Review of a nanobody designed against GABARAPL2

The surface that the nanobody came to cover on gamma-aminobutyric acid receptor-associated protein-like 2 (GABARAPL2), from Percomorphaceae, was a stretch of beta sheet flanked by helices and loops. It mixed aliphatic and aromatic side chains with several lysines and arginines.

Target sequence: MKWMFKEDHSLEHRCVESAKIRNKYPDRVPVIVEKVSGSQIVDIDKRKYLVPSDITVAQFMWIIRKRIQLPSEKAIFLFVDKTVPQSSLTMGQLYDKEKDEDGFLYVAYSGENTFG

Starting nanobody (VHH) sequence: EVQLVESGGGLVQPGGSLRLSCAASGFTLSDDFMSWVRQAPGKGLEWIGRINLFGGPLYNPSLKSLVTISRDNSKNTLYLQMNSLRAEDTATYYCAKEKDLHLLGADADLYDYWGQGTTVTVSS

Predicted starting complex, target first:
């Protein structure tokens, strides 16, 4: 997947930014949320999130639905590294396992249950 | 208009207990992350703990055994229970509402609304 955040910011800048966030907010994790290319789901208006480490993936998904005002009949799917993360993991656990080399966790969302 | 009003502060003897309240208006308290923060005289801010919008508390590890954060959604009120109080717990105690989850930059403040504070004095 092509991440707009990576296209807009050099690796060096992303590393510096994530390190500042982790130092200033040790109970939070920096997360990038972008739509899977070609998905028909509504675009998210902001892509960089400071997510409390103690909420679950399920709870984070619920927050994303609310933020994009997704109708209750529409499905949403979250992907990390092209796979569906366990909904019971905390965001801190997911971050530790799946963070990018730049220190951000990249989460894709789609209206379809397949990546790509 | 969002408002946060702390109450329940006062003078207490060492070893005593105290429950602080934070009455919220202008928003539903259970829709947001809420924190308690304190500032001792001449010192910086010290984070006490947080309750997330799902009711899960998280505490500063150095204070975890001394405090309990709870809320009553029917009264739109946040609580801080403090036990075994010591002179070093003398401070002004604030409740604060967190901003949305989106990041505003590394320099952004985490909180968008603060109460006026309630003062706790622990003295014999």

All structures and binding outcomes here were predicted by computer, and none was measured. Residues were numbered sequentially along each chain, without an antibody numbering scheme. Each variant was built on the running best and compared with it.

The first variant, D100Y+G105Y, put two tyrosines into CDR3. The starting design had no reliable placement on the target, so neither Asp100 nor Gly105 had assignable contacts. With D100Y+G105Y in place, predicted binding fell. The variant could not be placed reliably either, which left the decline unexplained.

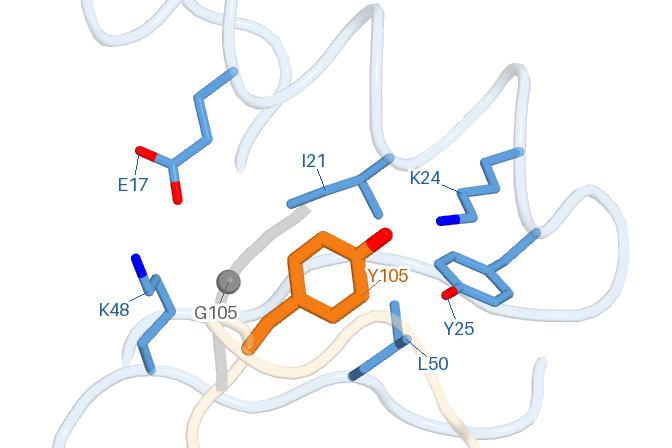
G105Y is shown with target Ile21, Lys24, Tyr25 and Leu50, with the old side chain in gray, the new one in orange and target residues in blue. The close-ups each come from a single predicted structure, whose polar contacts are dashed; only those that persist from model to model count as bonds in the text.

R50K exchanged one positive side chain for another in CDR2, where the binder's Arg50 had no established partner. The prediction was a regression from the running best. Keeping the charge was apparently not enough, but there was no dependable complex to show why.

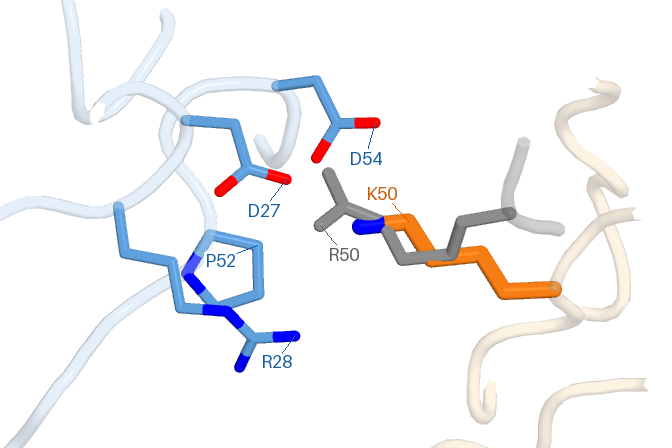
R50K is shown with target Asp27, Arg28, Pro52 and Asp54.

L101Y replaced a CDR3 leucine, whose contacts were likewise undefined, with a larger aromatic residue. For this binder, the substitution was predicted to hinder binding. The binding mode remained uncertain and offered no structural reason.

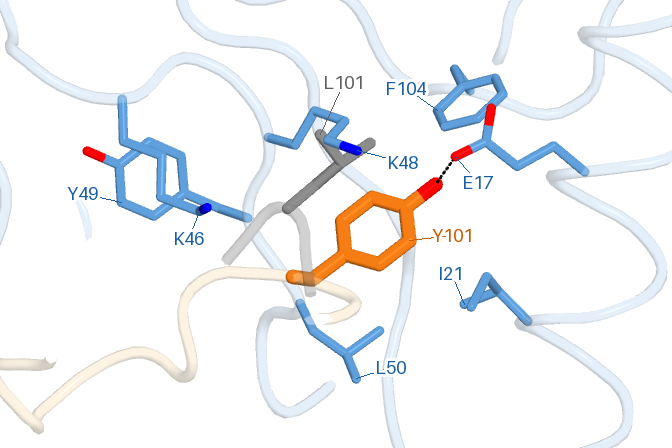
L101Y is shown with target Lys48, Tyr49 and Leu50, the earlier binder overlaid on the variant's pose.

D31N+L58N+L101D+A106N touched all three CDRs, removing a charge at one position and making three hydrophobic ones polar or acidic. None of the original residues had known partners. Modelled binding strength seemed lower than for the running best. No clear interface emerged, and the loss could not be assigned to any one substitution.

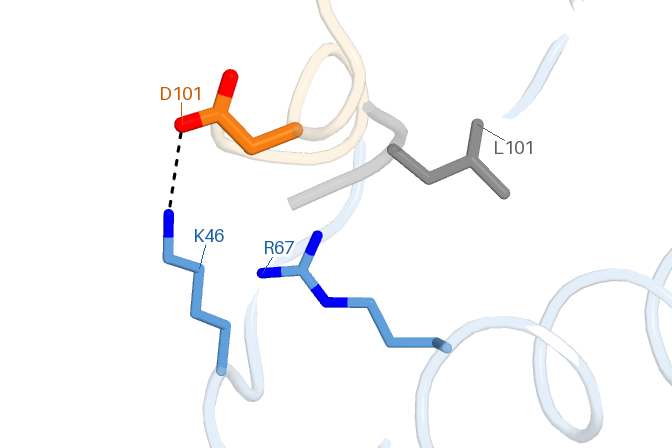
L101D is shown with target Lys46 and Arg67, the earlier binder overlaid on the variant's pose.

F54Y+L110D added a hydroxyl to Phe54 in CDR2 and replaced Leu110 in CDR3 with an acid, again with no earlier contacts to go on. This variant was predicted to bind the target more loosely. Its placement was also unresolved, and the starting design remained the running best.

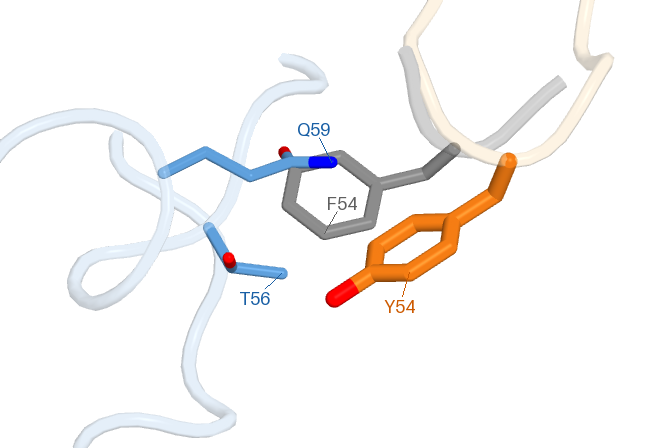
F54Y is shown with target Thr56 and Gln59, the earlier binder overlaid on the variant's pose.

L58R+L104I+G105S+A108S combined a new positive charge in CDR2 with three modest changes in CDR3, all at positions without defined contacts. With these in place, predicted binding rose, and the variant became the running best. The nanobody now took up a well-defined position. Its Arg58 lay against target Asp54, and its Ile104 rested on target Tyr25 and Leu50. Binder Ser108 formed backbone hydrogen bonds with target Lys24 and Tyr25, while binder Ser105 only grazed those residues and Leu50. The branched isoleucine may have suited the hydrophobic patch while the hydrogen bonds steadied the loop, but all four substitutions were carried forward without being tested separately.

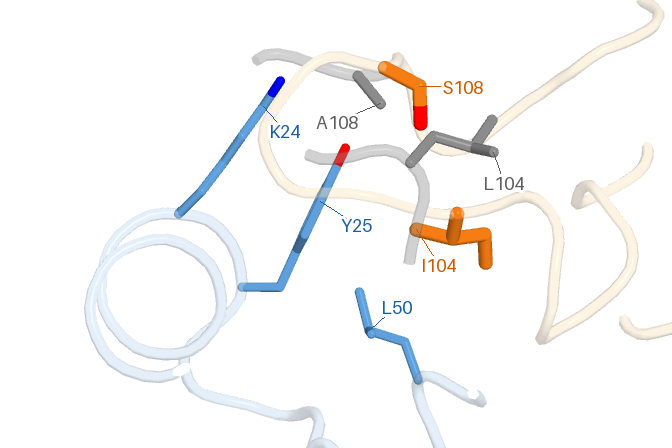
L104I and A108S are shown with target Lys24, Tyr25 and Leu50, the earlier binder overlaid on the variant's pose.

L110W enlarged binder Leu110, which had packed against target Tyr25 and Arg28 and made a backbone hydrogen bond with Tyr25. The computed result was a large regression from the running best. The nanobody lost its defined position, suggesting that an indole was too bulky for the space the leucine had filled.

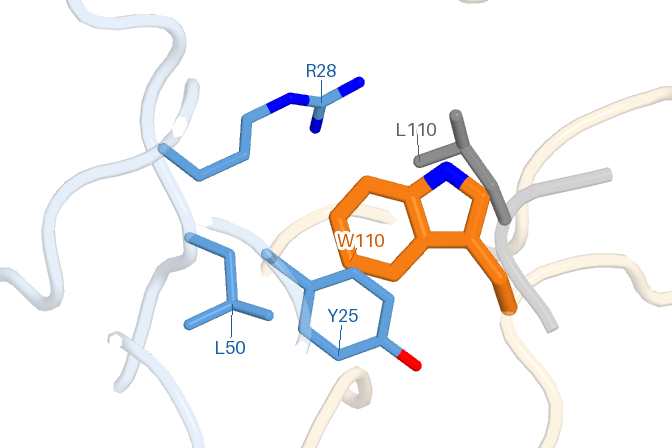
L110W is shown with target Tyr25, Arg28 and Leu50.

F54T+L110W paired the same tryptophan with a small polar replacement for binder Phe54, whose ring had lain on target Gln59 and Trp62. The pair was predicted to hinder binding severely, and no trustworthy complex formed. Removing the ring may have cost packing against the helix, but L110W alone had already caused a large drop, so the threonine's effect was unknown.

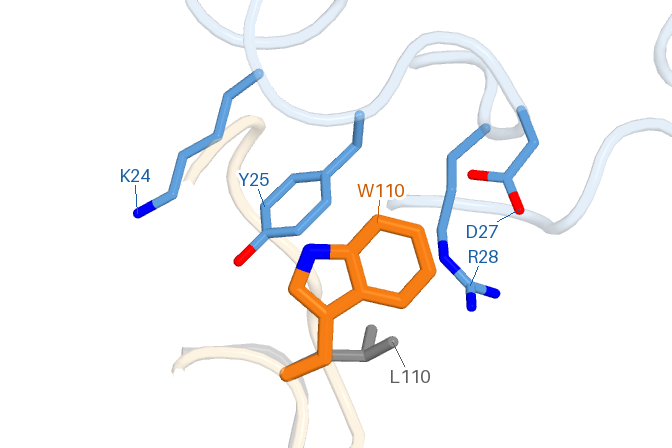
L110W is shown with target Lys24, Tyr25, Asp27 and Arg28, the variant overlaid on the earlier design's pose.

F33Y added a hydroxyl to the CDR1 phenylalanine that had sat against target Pro52 and Ile55. Predicted binding strength seemed lower than for the running best. The binder stayed docked and its Tyr33 still met Pro52, but the Ile55 contact disappeared, as did the packing of binder Leu110 on target Arg28. The hydroxyl probably fitted poorly at this nonpolar spot and shifted the binder a little.

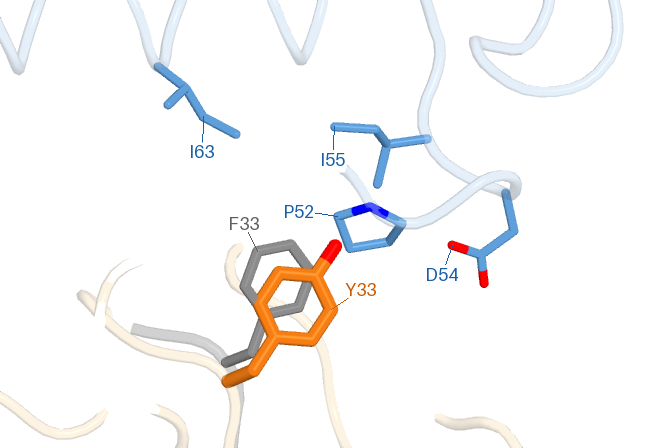
F33Y is shown with target Pro52, Asp54, Ile55 and Ile63.

E98D shortened the CDR3 glutamate that had formed a salt bridge with target Arg28. This variant was computed to bind more loosely, and its placement became uncertain. Since the charge was unchanged, reach was the likely issue: an aspartate, one methylene shorter, may have been unable to meet the arginine.

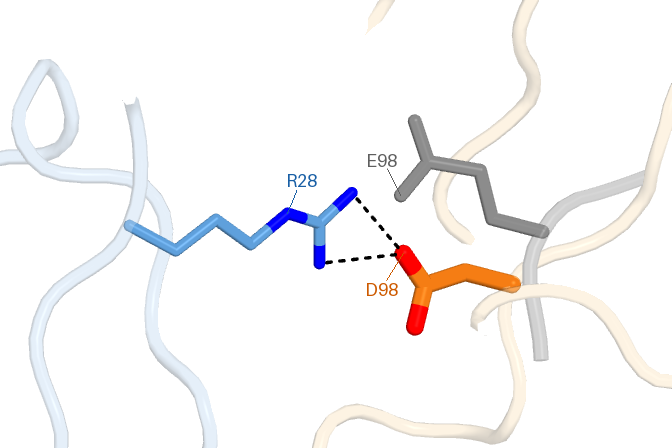
E98D is shown with target Arg28.

F33L+R58N+E98Y+A106Y altered four contacting binder residues. Phe33 had touched target Pro52 and Ile55, Arg58 had touched target Asp54, and Glu98 had paired with target Arg28. Ala106 had nestled against target Lys20 and Ile21, with a backbone hydrogen bond to Lys24. With these substitutions in place, predicted binding fell sharply, and no defined interface remained. Losing the salt bridge and crowding the helix with a tyrosine were both plausible causes, though neither was isolated.

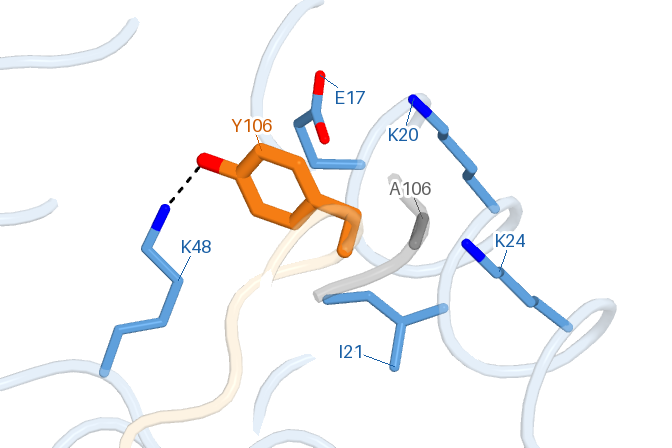
A106Y is shown with target Glu17, Lys20, Ile21, Lys24 and Lys48.

L110Y put a phenol ring in place of the binder leucine that had contacted target Tyr25 and Arg28. The prediction was a steep regression from the running best, with no reliable placement. Tyrosine and tryptophan had now each done this alone, which suggested that the site accommodated a compact aliphatic side chain better than a large ring.

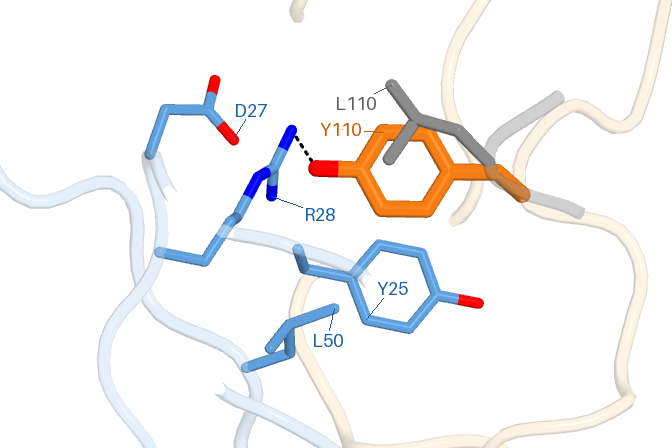
L110Y is shown with target Tyr25, Asp27, Arg28 and Leu50.

L29I+H102D+I104L+S105G reverted two accepted substitutions and added two others. Binder Leu29 had made no lasting contact, whereas His102 had packed against target Lys46, Tyr49 and Arg67 and hydrogen-bonded to Arg67. Binder Ile104 had covered target Tyr25 and Leu50, with Ser105 brushing the same area. The combination was predicted to hinder binding, and the complex was no longer well defined. Although aspartate might seem suited to basic neighbours, it could not offer the histidine ring's packing; the reversions might equally have been responsible.

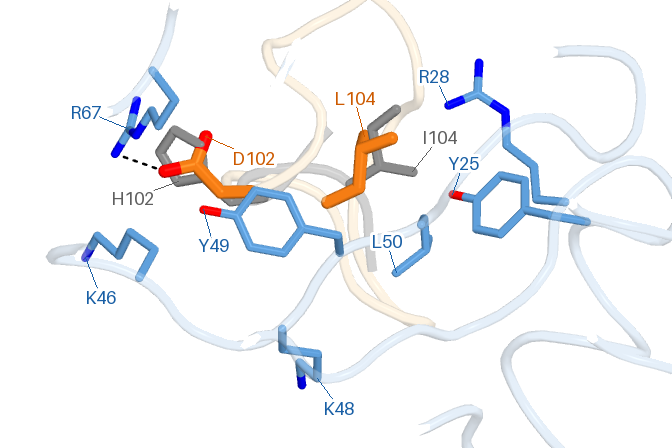
H102D and I104L are shown with target Tyr25, Lys46, Tyr49, Leu50 and Arg67.

E98K+S105R+D107S+S108R made CDR3 much more positive. Binder Glu98 had paired with target Arg28, Ser105 and Asp107 had lightly touched the area of target Lys24, and Ser108 had made backbone hydrogen bonds with target Lys24 and Tyr25. Modelled binding strength seemed far lower than for the running best. No new contacts could be assigned, but repulsion from the basic target surface was a likely cause, perhaps along with crowding where the serines had been.

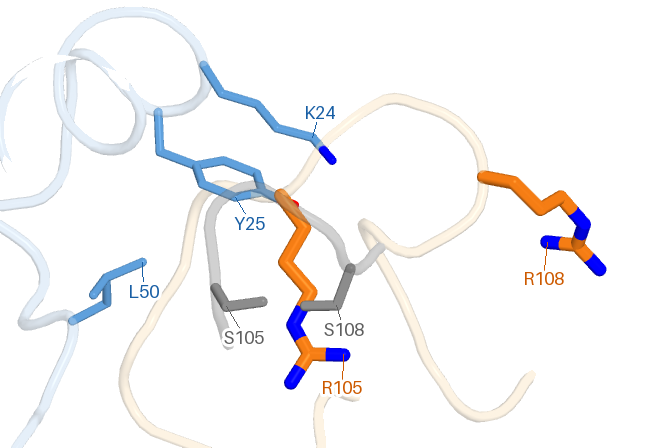
S108R and S105R are shown with target Lys24, Tyr25 and Leu50, the variant overlaid on the earlier design's pose.

P57L+L103E changed a CDR2 proline and a CDR3 leucine, neither of which had touched the target consistently. This variant was predicted to bind much more tightly and became the running best. The new residues made no steady contact either, and binder Leu110 lost its packing on target Arg28, so the contacts did not explain the gain. Glutamate may have complemented the basic surface from a distance, or removing proline may have relaxed CDR2. Both substitutions were kept.

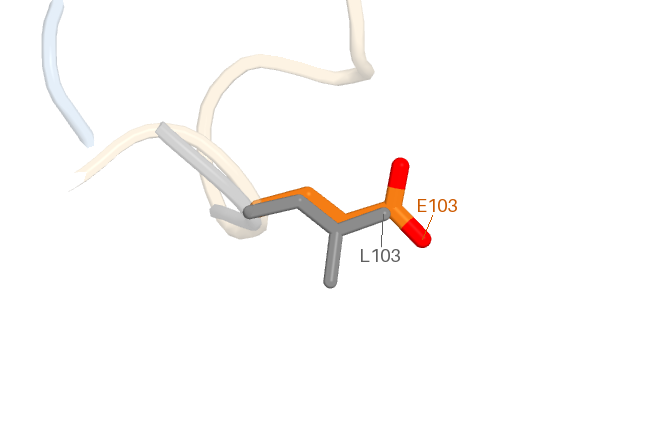
L103E is shown with no target residue near enough to be drawn.

F33Y+L101Y+S105Y+S108M enlarged four binder side chains. In the running best, Phe33 had touched target Pro52, while Leu101 had sat among target Tyr49, Val51, Pro52 and Ile63, its backbone hydrogen-bonded to that of Leu50. The two serines had kept their earlier contacts around target Lys24 and Tyr25. With these substitutions in place, predicted binding fell a long way, and the binder had no settled position. Overpacking was a reasonable inference. F33Y and L101Y had each been unfavourable alone, although L101Y had been tested that way only on the starting design.

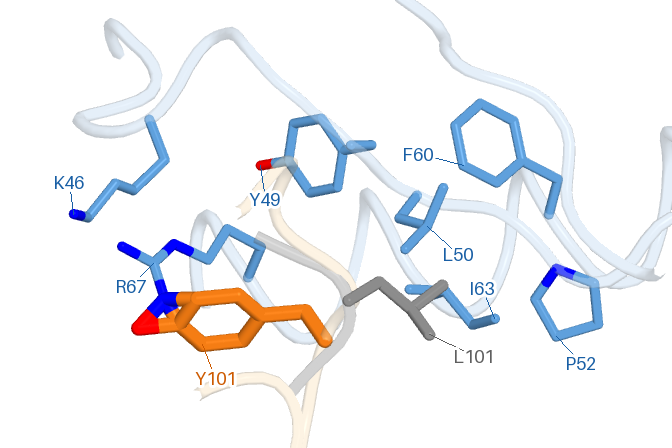
L101Y is shown with target Tyr49, Leu50, Pro52, Phe60 and Ile63.

N52D put a negative charge on a CDR2 residue that had only brushed target Ile55. The prediction was an improvement on the running best, and the substitution was kept. Binder Asp52 lay near target Asp54, a like-charge pairing that would normally be unfavourable. Elsewhere, binder Arg58 gave up a salt bridge with target Asp27 and regained its packing on target Asp54, while binder Asp107 gained a salt bridge with target Lys20. The benefit was probably indirect, arising from these adjustments.

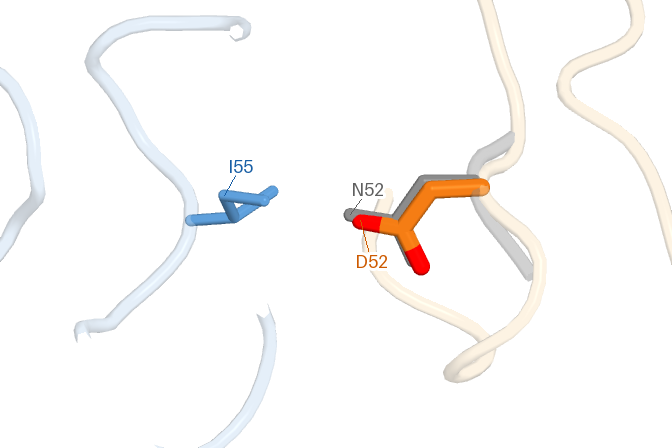
N52D is shown with target Ile55.

That variant was the best overall. It carried N52D+P57L+L58R+L103E+L104I+G105S+A108S, had a confidently modelled interface, and was predicted to bind far better than the starting design.

Final sequence: EVQLVESGGGLVQPGGSLRLSCAASGFTLSDDFMSWVRQAPGKGLEWIGRIDLFGGLRYNPSLKSLVTISRDNSKNTLYLQMNSLRAEDTATYYCAKEKDLHEISADSDLYDYWGQGTTVTVSS

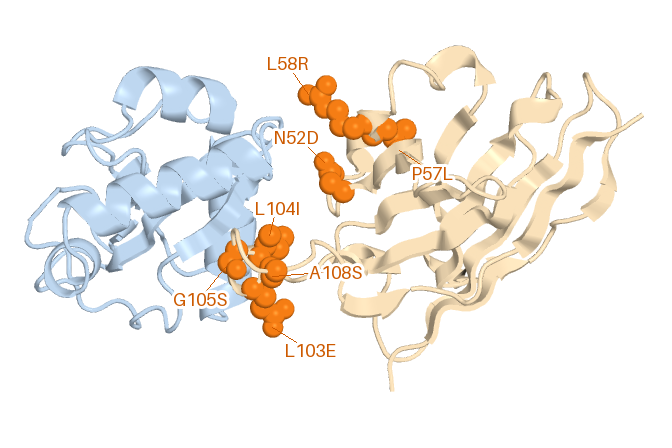
The whole final complex is shown with the target in pale blue, the binder in pale orange and the side chains that differ from the start as orange spheres.

The predictions favoured a binder whose CDR3 lay along the target's strand and presented moderately sized side chains. Binder Leu101 paired its backbone with target Leu50 and filled the neighbouring hydrophobic site, His102 lay against target Lys46, Tyr49 and Arg67, and Ile104 and Leu110 gave aliphatic packing on target Tyr25. The binder's small Ala106 and Ser108 allowed backbone hydrogen bonds around target Lys24. From the other CDRs, Phe33 covered target Pro52 and Ile55, while Leu53 and Phe54 met target Trp62. Salt bridges surrounded this core, joining binder Glu98 to target Arg28, binder Asp107 to target Lys20, and binder Arg50 and Arg58 to target Asp54.

The clearest predicted preferences, each from single substitutions on a well-placed binder, were phenylalanine over tyrosine at binder position 33, aspartate over asparagine at 52, glutamate over aspartate at 98, and leucine over large aromatics at 110. Binder Leu57 and Glu103 were strongly favoured as a pair despite making no steady contact. On the weaker evidence of combined substitutions, the predictions also favoured keeping binder positions 105, 106 and 108 small and avoiding added positive charge in CDR3.